The starting design is a nanobody whose predicted structure shows no dependable way of sitting on its target, a DUF4376 domain-containing protein. All structures and effects here come from comparing computed models, and none is measured.

Target: MKQYFKIENGQKVFAGRRIVIGDMQVINPTHEQYLEAGYEEYVSPDPTPEELLERAISSKIARINSHDTSDAVNSFMLGGKSVWLSKADRVGLINSVNIEKQAGKEETTLWFDGIKYTLPVSEALLRLNELELYALKCYNVTQQHIAAVKALQTVEEVKEYDHTTGYPERLVFYI

Starting nanobody: QVQLQESGGGLVQPGGSLRLSCAASGTNVRNNNMGWYRQAPGKERELVASIMTPGIIGYAESVEGRFTISRDNVKNTLYLQMNSLKPEDTAMYYCRDITTNSWGQGTQVTVSS

Modelled complex:
Amino acid sequence: MKQYFKIENGQKVFAGRRIVIGDMQVINPTHEQYLEAGYEEYVSPDPTPEELLERAISSKIARINSHDTSDAVNSFMLGGKSVWLSKADRVGLINSVNIEKQAGKEETTLWFDGIKYTLPVSEALLRLNELELYALKCYNVTQQHIAAVKALQTVEEVKEYDHTTGYPERLVFYI
Amino acid sequence: QVQLQESGGGLVQPGGSLRLSCAASGTNVRNNNMGWYRQAPGKERELVASIMTPGIIGYAESVEGRFTISRDNVKNTLYLQMNSLKPEDTAMYYCRDITTNSWGQGTQVTVSS
């Protein structure tokens, strides 16, 4: 929607969809009718090179964060299926299984993608800890990409930056 | 070469039982991760039960408490004991050696009045 304004007391005052031309009110004026009433079309300034760079960096960081949570990075294979667990779920499971261990339990039950797994507490903790170490490596790669992108000096460099490199291979449990 | 041959399927009334067998050759059911999968008409193949090294047993929620996976290392055979069968258990059942990604040909289970 195009905007129109007048300068009044040194300030832009924007027109609504109802203006006055002579003795008449005009509803939903045309471009020419706004001009006839003394309004000017508002044209937004072109972005500066610095503003374009900041927009490009912000867009690339959003893509980095999206990749970080994708199945390509922060998932694992369990029995031939891809499984994804949030940080909250992984931390909660580790805490709960550690409490079971302290209570003297030998086995735990874990649910993944509608499957109930029963396994030794020691095995569950081993695998959950491996997941956390893997996730830490992914986090560090993601932060390195973000820092590298923020240091780039041109929009072209940002667009050409490959943020998908350097990640560890996904963990595969129980082939 | 791994070969898996299922047997024990058939027609059974609701509430009935069946025991599926999967005779394996070219692999050891003792040492490998093994599973039973099923595919109903128009649906994706889904895991029903798994037995994985070291002693990890998994069941789909829909069959938990009704089905039991086991193996006989002497006969090199994987089993699925299916109790309290329901019409929704009707499917082609497949044995899988998960470690080698080998599949059997399947055995049909039909639960119907």

Numbering is sequential along each chain, and mutations are always in the nanobody.

## Positions 56, 57 and 98

Q: What does I56→L + I57→T + I98→E do?

A: The predicted effect is negative. Neither the start nor this variant of CDR2 and CDR3 docks convincingly, so contacts offer no explanation.

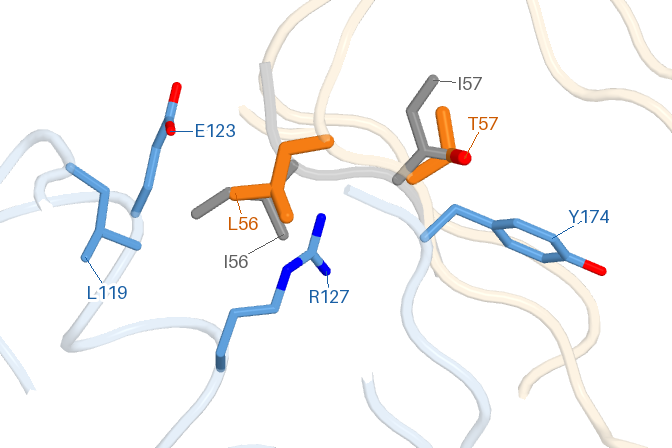
I56→L and I57→T near target L119, E123, R127 and Y174, with the old binder laid onto the new pose (old side chains gray, new orange, target blue). Here and below, any dashes link polar atoms that lie close in one sampled model; some don't hold up in repeat predictions, and the text doesn't count them.

## Positions 56, 98 and 99

Q: How does I56→T + I98→F + T99→G compare with the start?

A: Predicted affinity is lower. The nanobody still has no reliable placement to interpret, and the start remains the running best.

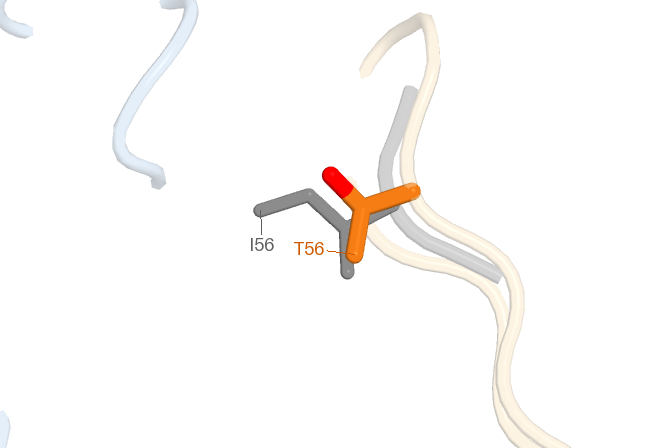
I56→T, with the old binder laid onto the new pose and no target residue close enough to draw.

## Position 55

Q: What happens with G55→R in CDR2?

A: The variant is predicted to bind far more tightly and becomes the running best. A definite pose appears, with R55 forming a salt bridge to target E107 and resting against target P120. Arginine's positive tip and long stem, both absent in glycine, probably anchor the loop.

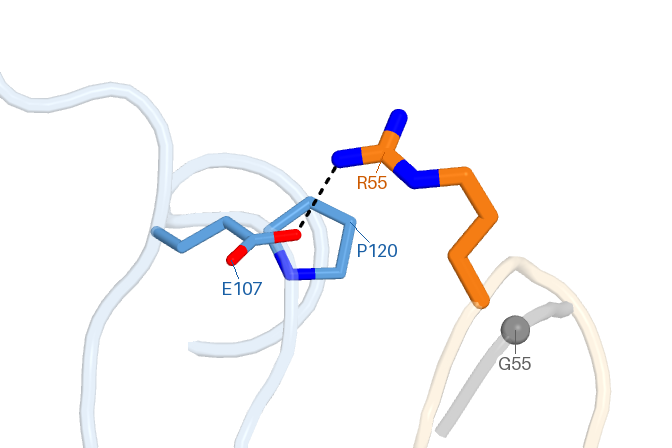
G55→R with target E107 and P120.

## Position 52

Q: What about M52→F in CDR2?

A: It is expected to hurt and is dropped. M52 packs against target Y117 and Y174, whereas F52 only grazes target R127 and Y174. Nanobody N33 gains contacts with target I175, but P54, I56 and I98 each lose one. The rigid ring may fit less well than flexible methionine.

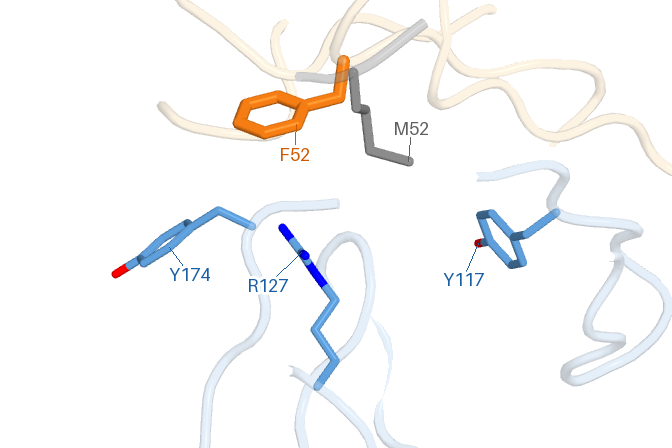
M52→F with target Y117, R127 and Y174.

## Position 57

Q: How does I57→L in CDR2 fare?

A: Predicted affinity is much lower, so I57 stays. Its backbone hydrogen-bonds to that of target T118, but with leucine the whole pose becomes uncertain. Leucine could make the same bond, so the contacts leave this unexplained.

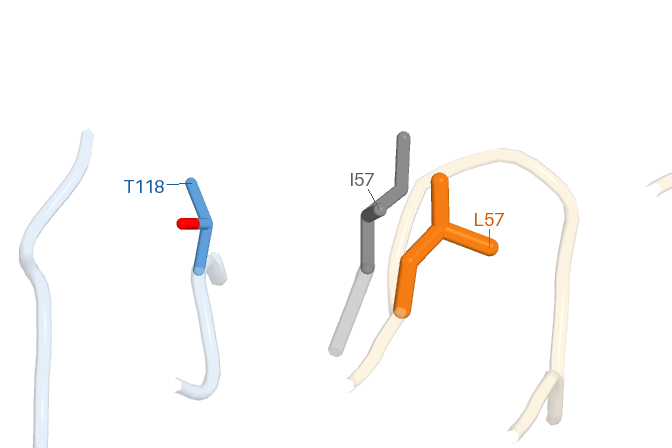
I57→L with target T118.

## Position 54

Q: What follows from P54→L in CDR2?

A: The predicted effect is strongly negative, and proline is kept. P54 lies against target E123, while the variant has no trustworthy pose. Proline's restricted backbone may hold the loop in shape next to R55.

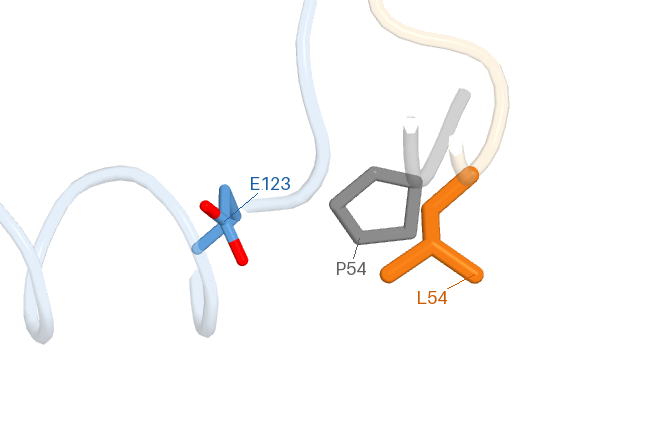
P54→L near target E123, with the variant laid onto the earlier pose.

## Positions 33 and 50

Q: What does N33→Q + S50→G do?

A: The variant is predicted to bind far worse and is discarded. N33 in CDR1 only brushes target Y174 and I175, as S50 in CDR2 does target Y117. Such light contacts do not explain why the pose is lost, and neither mutation can be singled out.

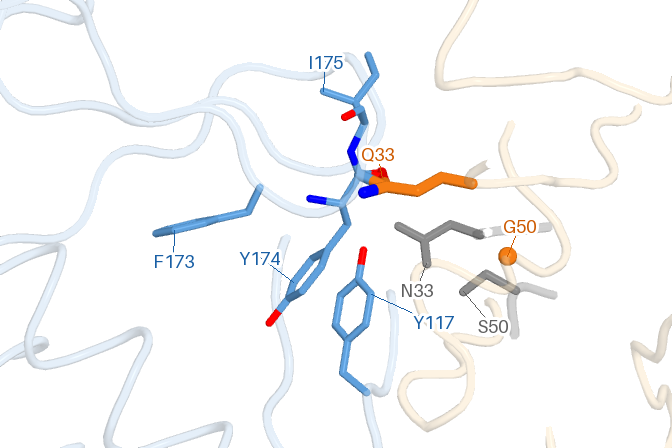
N33→Q and S50→G with target Y117, F173, Y174 and I175.

## Positions 56 and 59

Q: What is the effect of I56→V + Y59→I in CDR2?

A: Predicted affinity is higher, and both mutations join the running best. V56 keeps isoleucine's packing against target L119 and Y174 but no longer reaches target E123. I59 retains tyrosine's backbone hydrogen bond to target K116. Smaller hydrophobic side chains may fit more comfortably, though either mutation could be responsible.

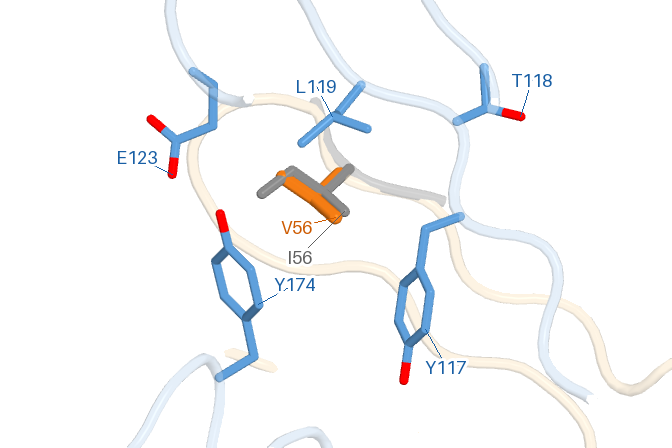
I56→V with target Y117, T118, L119, E123 and Y174.

## Position 56

Q: And V56→H?

A: It is expected to hurt badly, so valine remains. V56 nestles against target L119 and Y174, while histidine leaves no credible pose. A larger, polar ring probably suits this hydrophobic spot poorly.

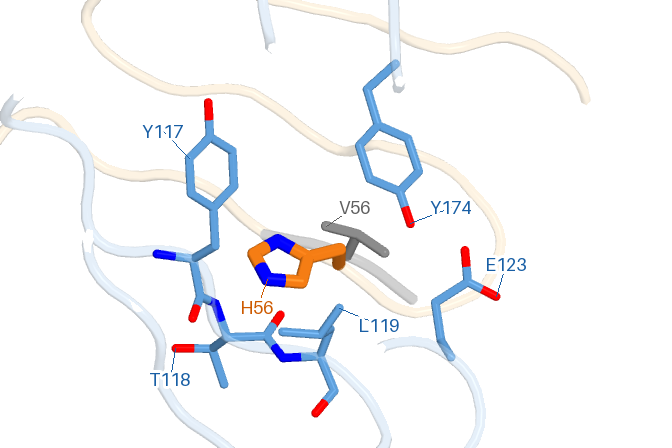
V56→H near target L119, E123 and Y174, with the variant laid onto the earlier pose.

## Positions 55 and 59

Q: How does R55→L + I59→L compare?

A: The pair is predicted to bind more weakly and is not kept. L55 still packs against target P120, and L59 preserves the backbone bond to target K116. The salt bridge to target E107 disappears, which is the likeliest cause, although the mutations are not separated.

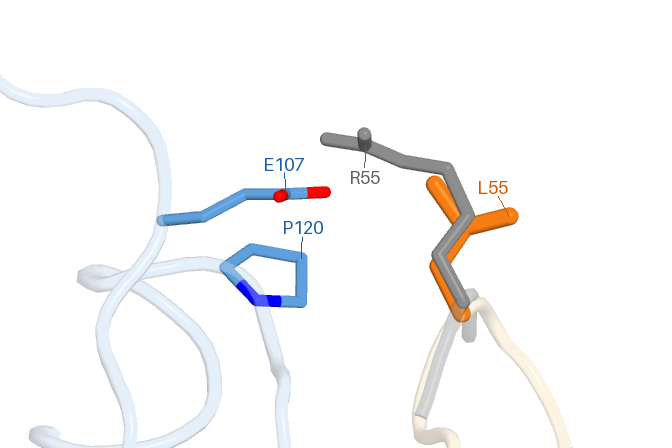
R55→L with target E107 and P120.

## Position 52 with V56 and I59

Q: What does M52→F do in the present running best?

A: Predicted affinity is much lower, and methionine stays. F52 trades packing against target Y117 and Y174 for target I175, which nanobody N33 and V56 also pick up. Meanwhile P54 loses target E123 and V56 loses target Y174. As before, the ring seems to shift CDR2 off its seat.

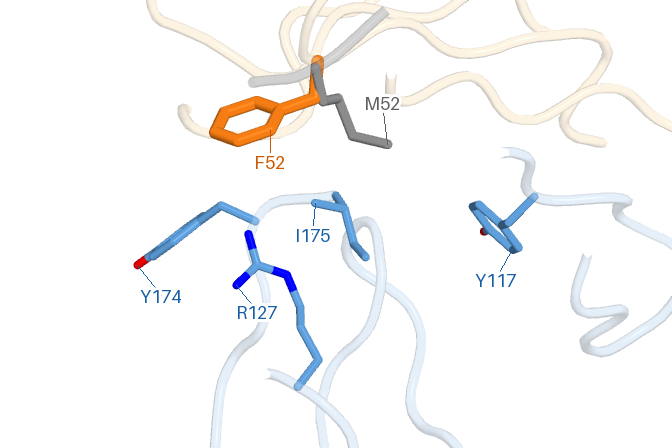
M52→F with target Y117, R127, Y174 and I175.

## Positions 55, 57 and 58

Q: What comes of R55→K + I57→M + G58→S?

A: The predicted effect is strongly negative, leaving the running best unchanged. Without a reliable pose, R55's salt bridge, I57's backbone bond and G58's faint contacts with target I115, K116 and Y117 have no clear counterparts. Lysine keeps the positive charge, but this triple mutation cannot show whether it could replace arginine.

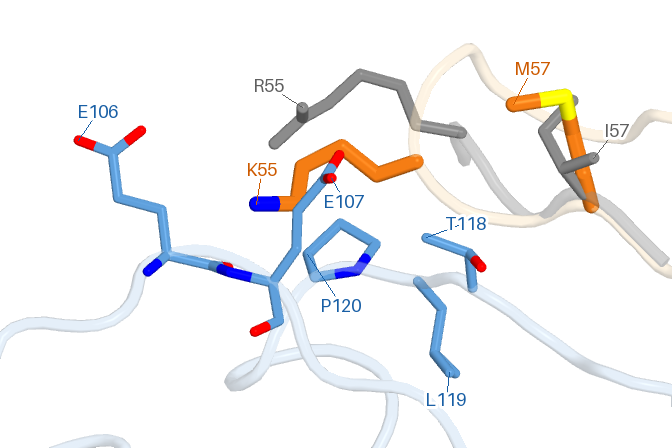
R55→K and I57→M near target E107, T118 and P120, with the variant laid onto the earlier pose.

## Positions 57 and 59

Q: What about I57→N + I59→M?

A: This variant is predicted to bind much more weakly and is set aside. Both isoleucines pair by backbone hydrogen bonds with a target strand, at T118 and K116 respectively, and the variant does not dock convincingly. The new side chains may support that pairing less well.

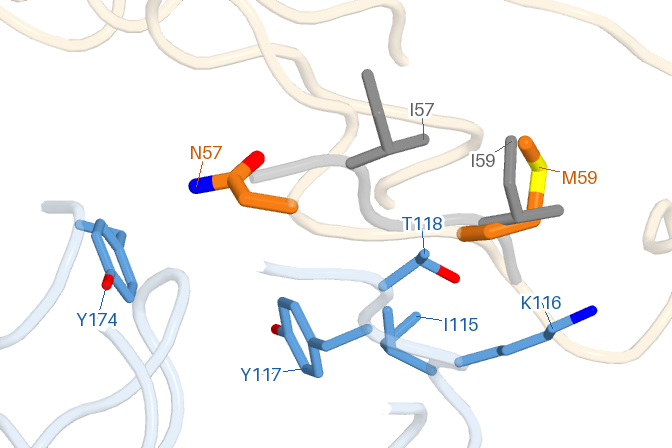
I57→N and I59→M near target K116, Y117 and T118, with the variant laid onto the earlier pose.

## Positions 53, 57 and 98

Q: How does T53→N + I57→F + I98→F fare?

A: It is expected to help, and all three mutations enter the running best. In CDR2, N53 adds a faint touch of target E123 to threonine's with Y174, and F57 keeps the backbone bond to target T118. In CDR3, F98 packs against target G79, where I98 only skimmed target Y174 and I175. Nanobody I59 and T99 gain packing against target K116 and I175, respectively. The added packing plausibly helps, but no single mutation can be credited.

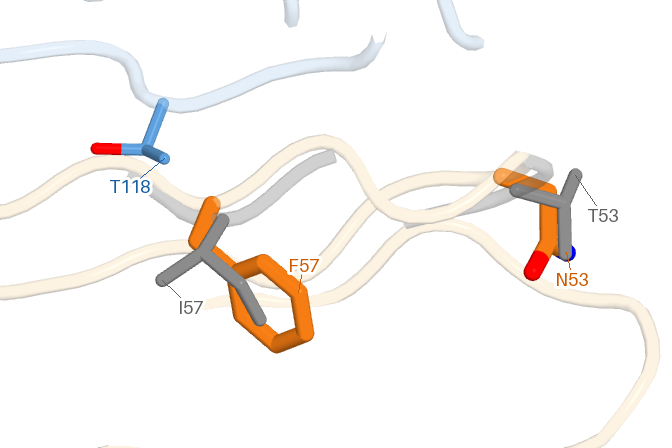
I57→F and T53→N with target T118.

## Positions 33 and 58

Q: What happens with N33→D + G58→D?

A: Predicted affinity is far lower, and neither is kept. In the running best, N33 hydrogen-bonds to the backbone of target Y174 and I175, and G58 lies lightly along the target strand. The variant has no settled pose. Aspartate lacks asparagine's hydrogen-bond donor and may be repelled by the target's C-terminus, or it may crowd the strand at 58.

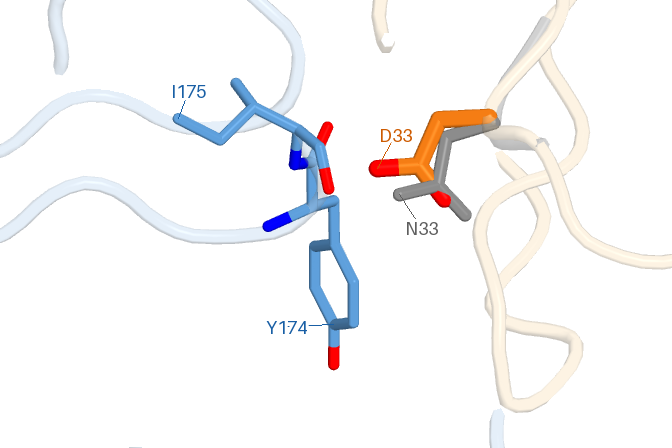
N33→D near target Y174 and I175, with the variant laid onto the earlier pose.

## Positions 33, 57 and 98

Q: What does N33→I + F57→N + F98→E do?

A: The variant is predicted to bind far worse and is dropped. I33 still packs against target Y174 but loses asparagine's hydrogen bonds, and E98 scarcely reaches target G79. N57 keeps the backbone bond to target T118, while nanobody P54 and T99 lose their packing. The losses probably add up.

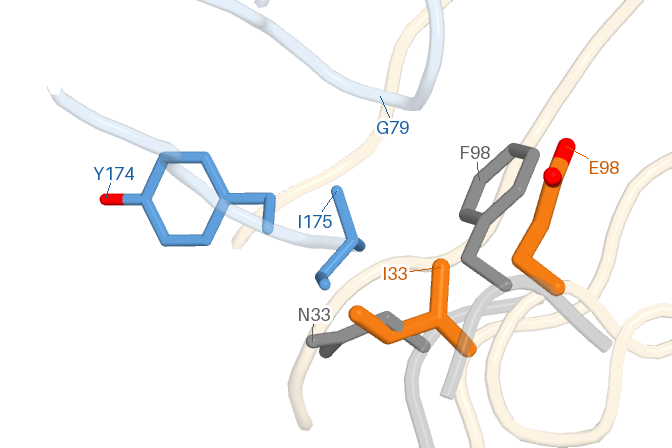
N33→I and F98→E with target G79, Y174 and I175.

## What the target wants

The best design overall carries T53→N + G55→R + I56→V + I57→F + Y59→I + I98→F. It is predicted to bind far better than the start, with a moderately confident interface.

Final nanobody: QVQLQESGGGLVQPGGSLRLSCAASGTNVRNNNMGWYRQAPGKERELVASIMNPRVFGIAESVEGRFTISRDNVKNTLYLQMNSLKPEDTAMYYCRDFTTNSWGQGTQVTVSS

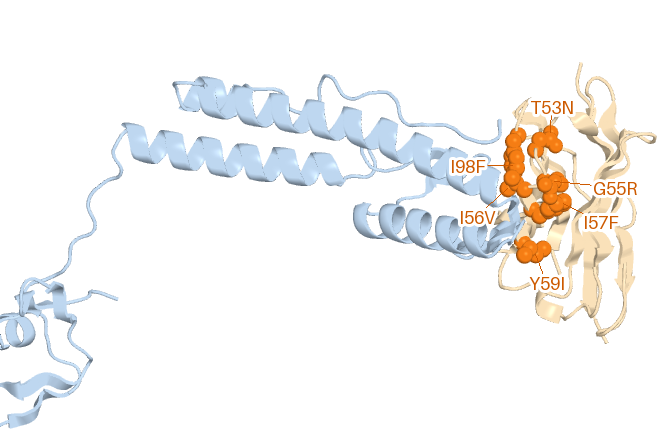
The final complex, with the target pale blue, the nanobody pale orange and side chains that differ from the start as orange spheres.

The predictions favor a CDR2 that pairs with the target strand at K116 and T118 through the backbone of positions 59 and 57. Isoleucine at 59 and phenylalanine or isoleucine at 57 serve here. They also favor arginine at 55 for target E107 and P120, proline at 54, flexible methionine at 52 against target Y117 and Y174, and a compact hydrophobic residue at 56 against target L119 and Y174.

Around this core, the favored design has N33 hydrogen-bonding to the target's C-terminal backbone, and F98 and T99 packing against target G79 and I175. In the framework, L47 meets target I115, E61 contacts target W111 and G114, and E64 forms a salt bridge with target K116, though none of these three is varied.

The predictions argue against phenylalanine at 52, leucine at 54 or 57, and histidine at 56. Replacing N33, R55 or G58 also looks risky, although that evidence comes only from combined mutations.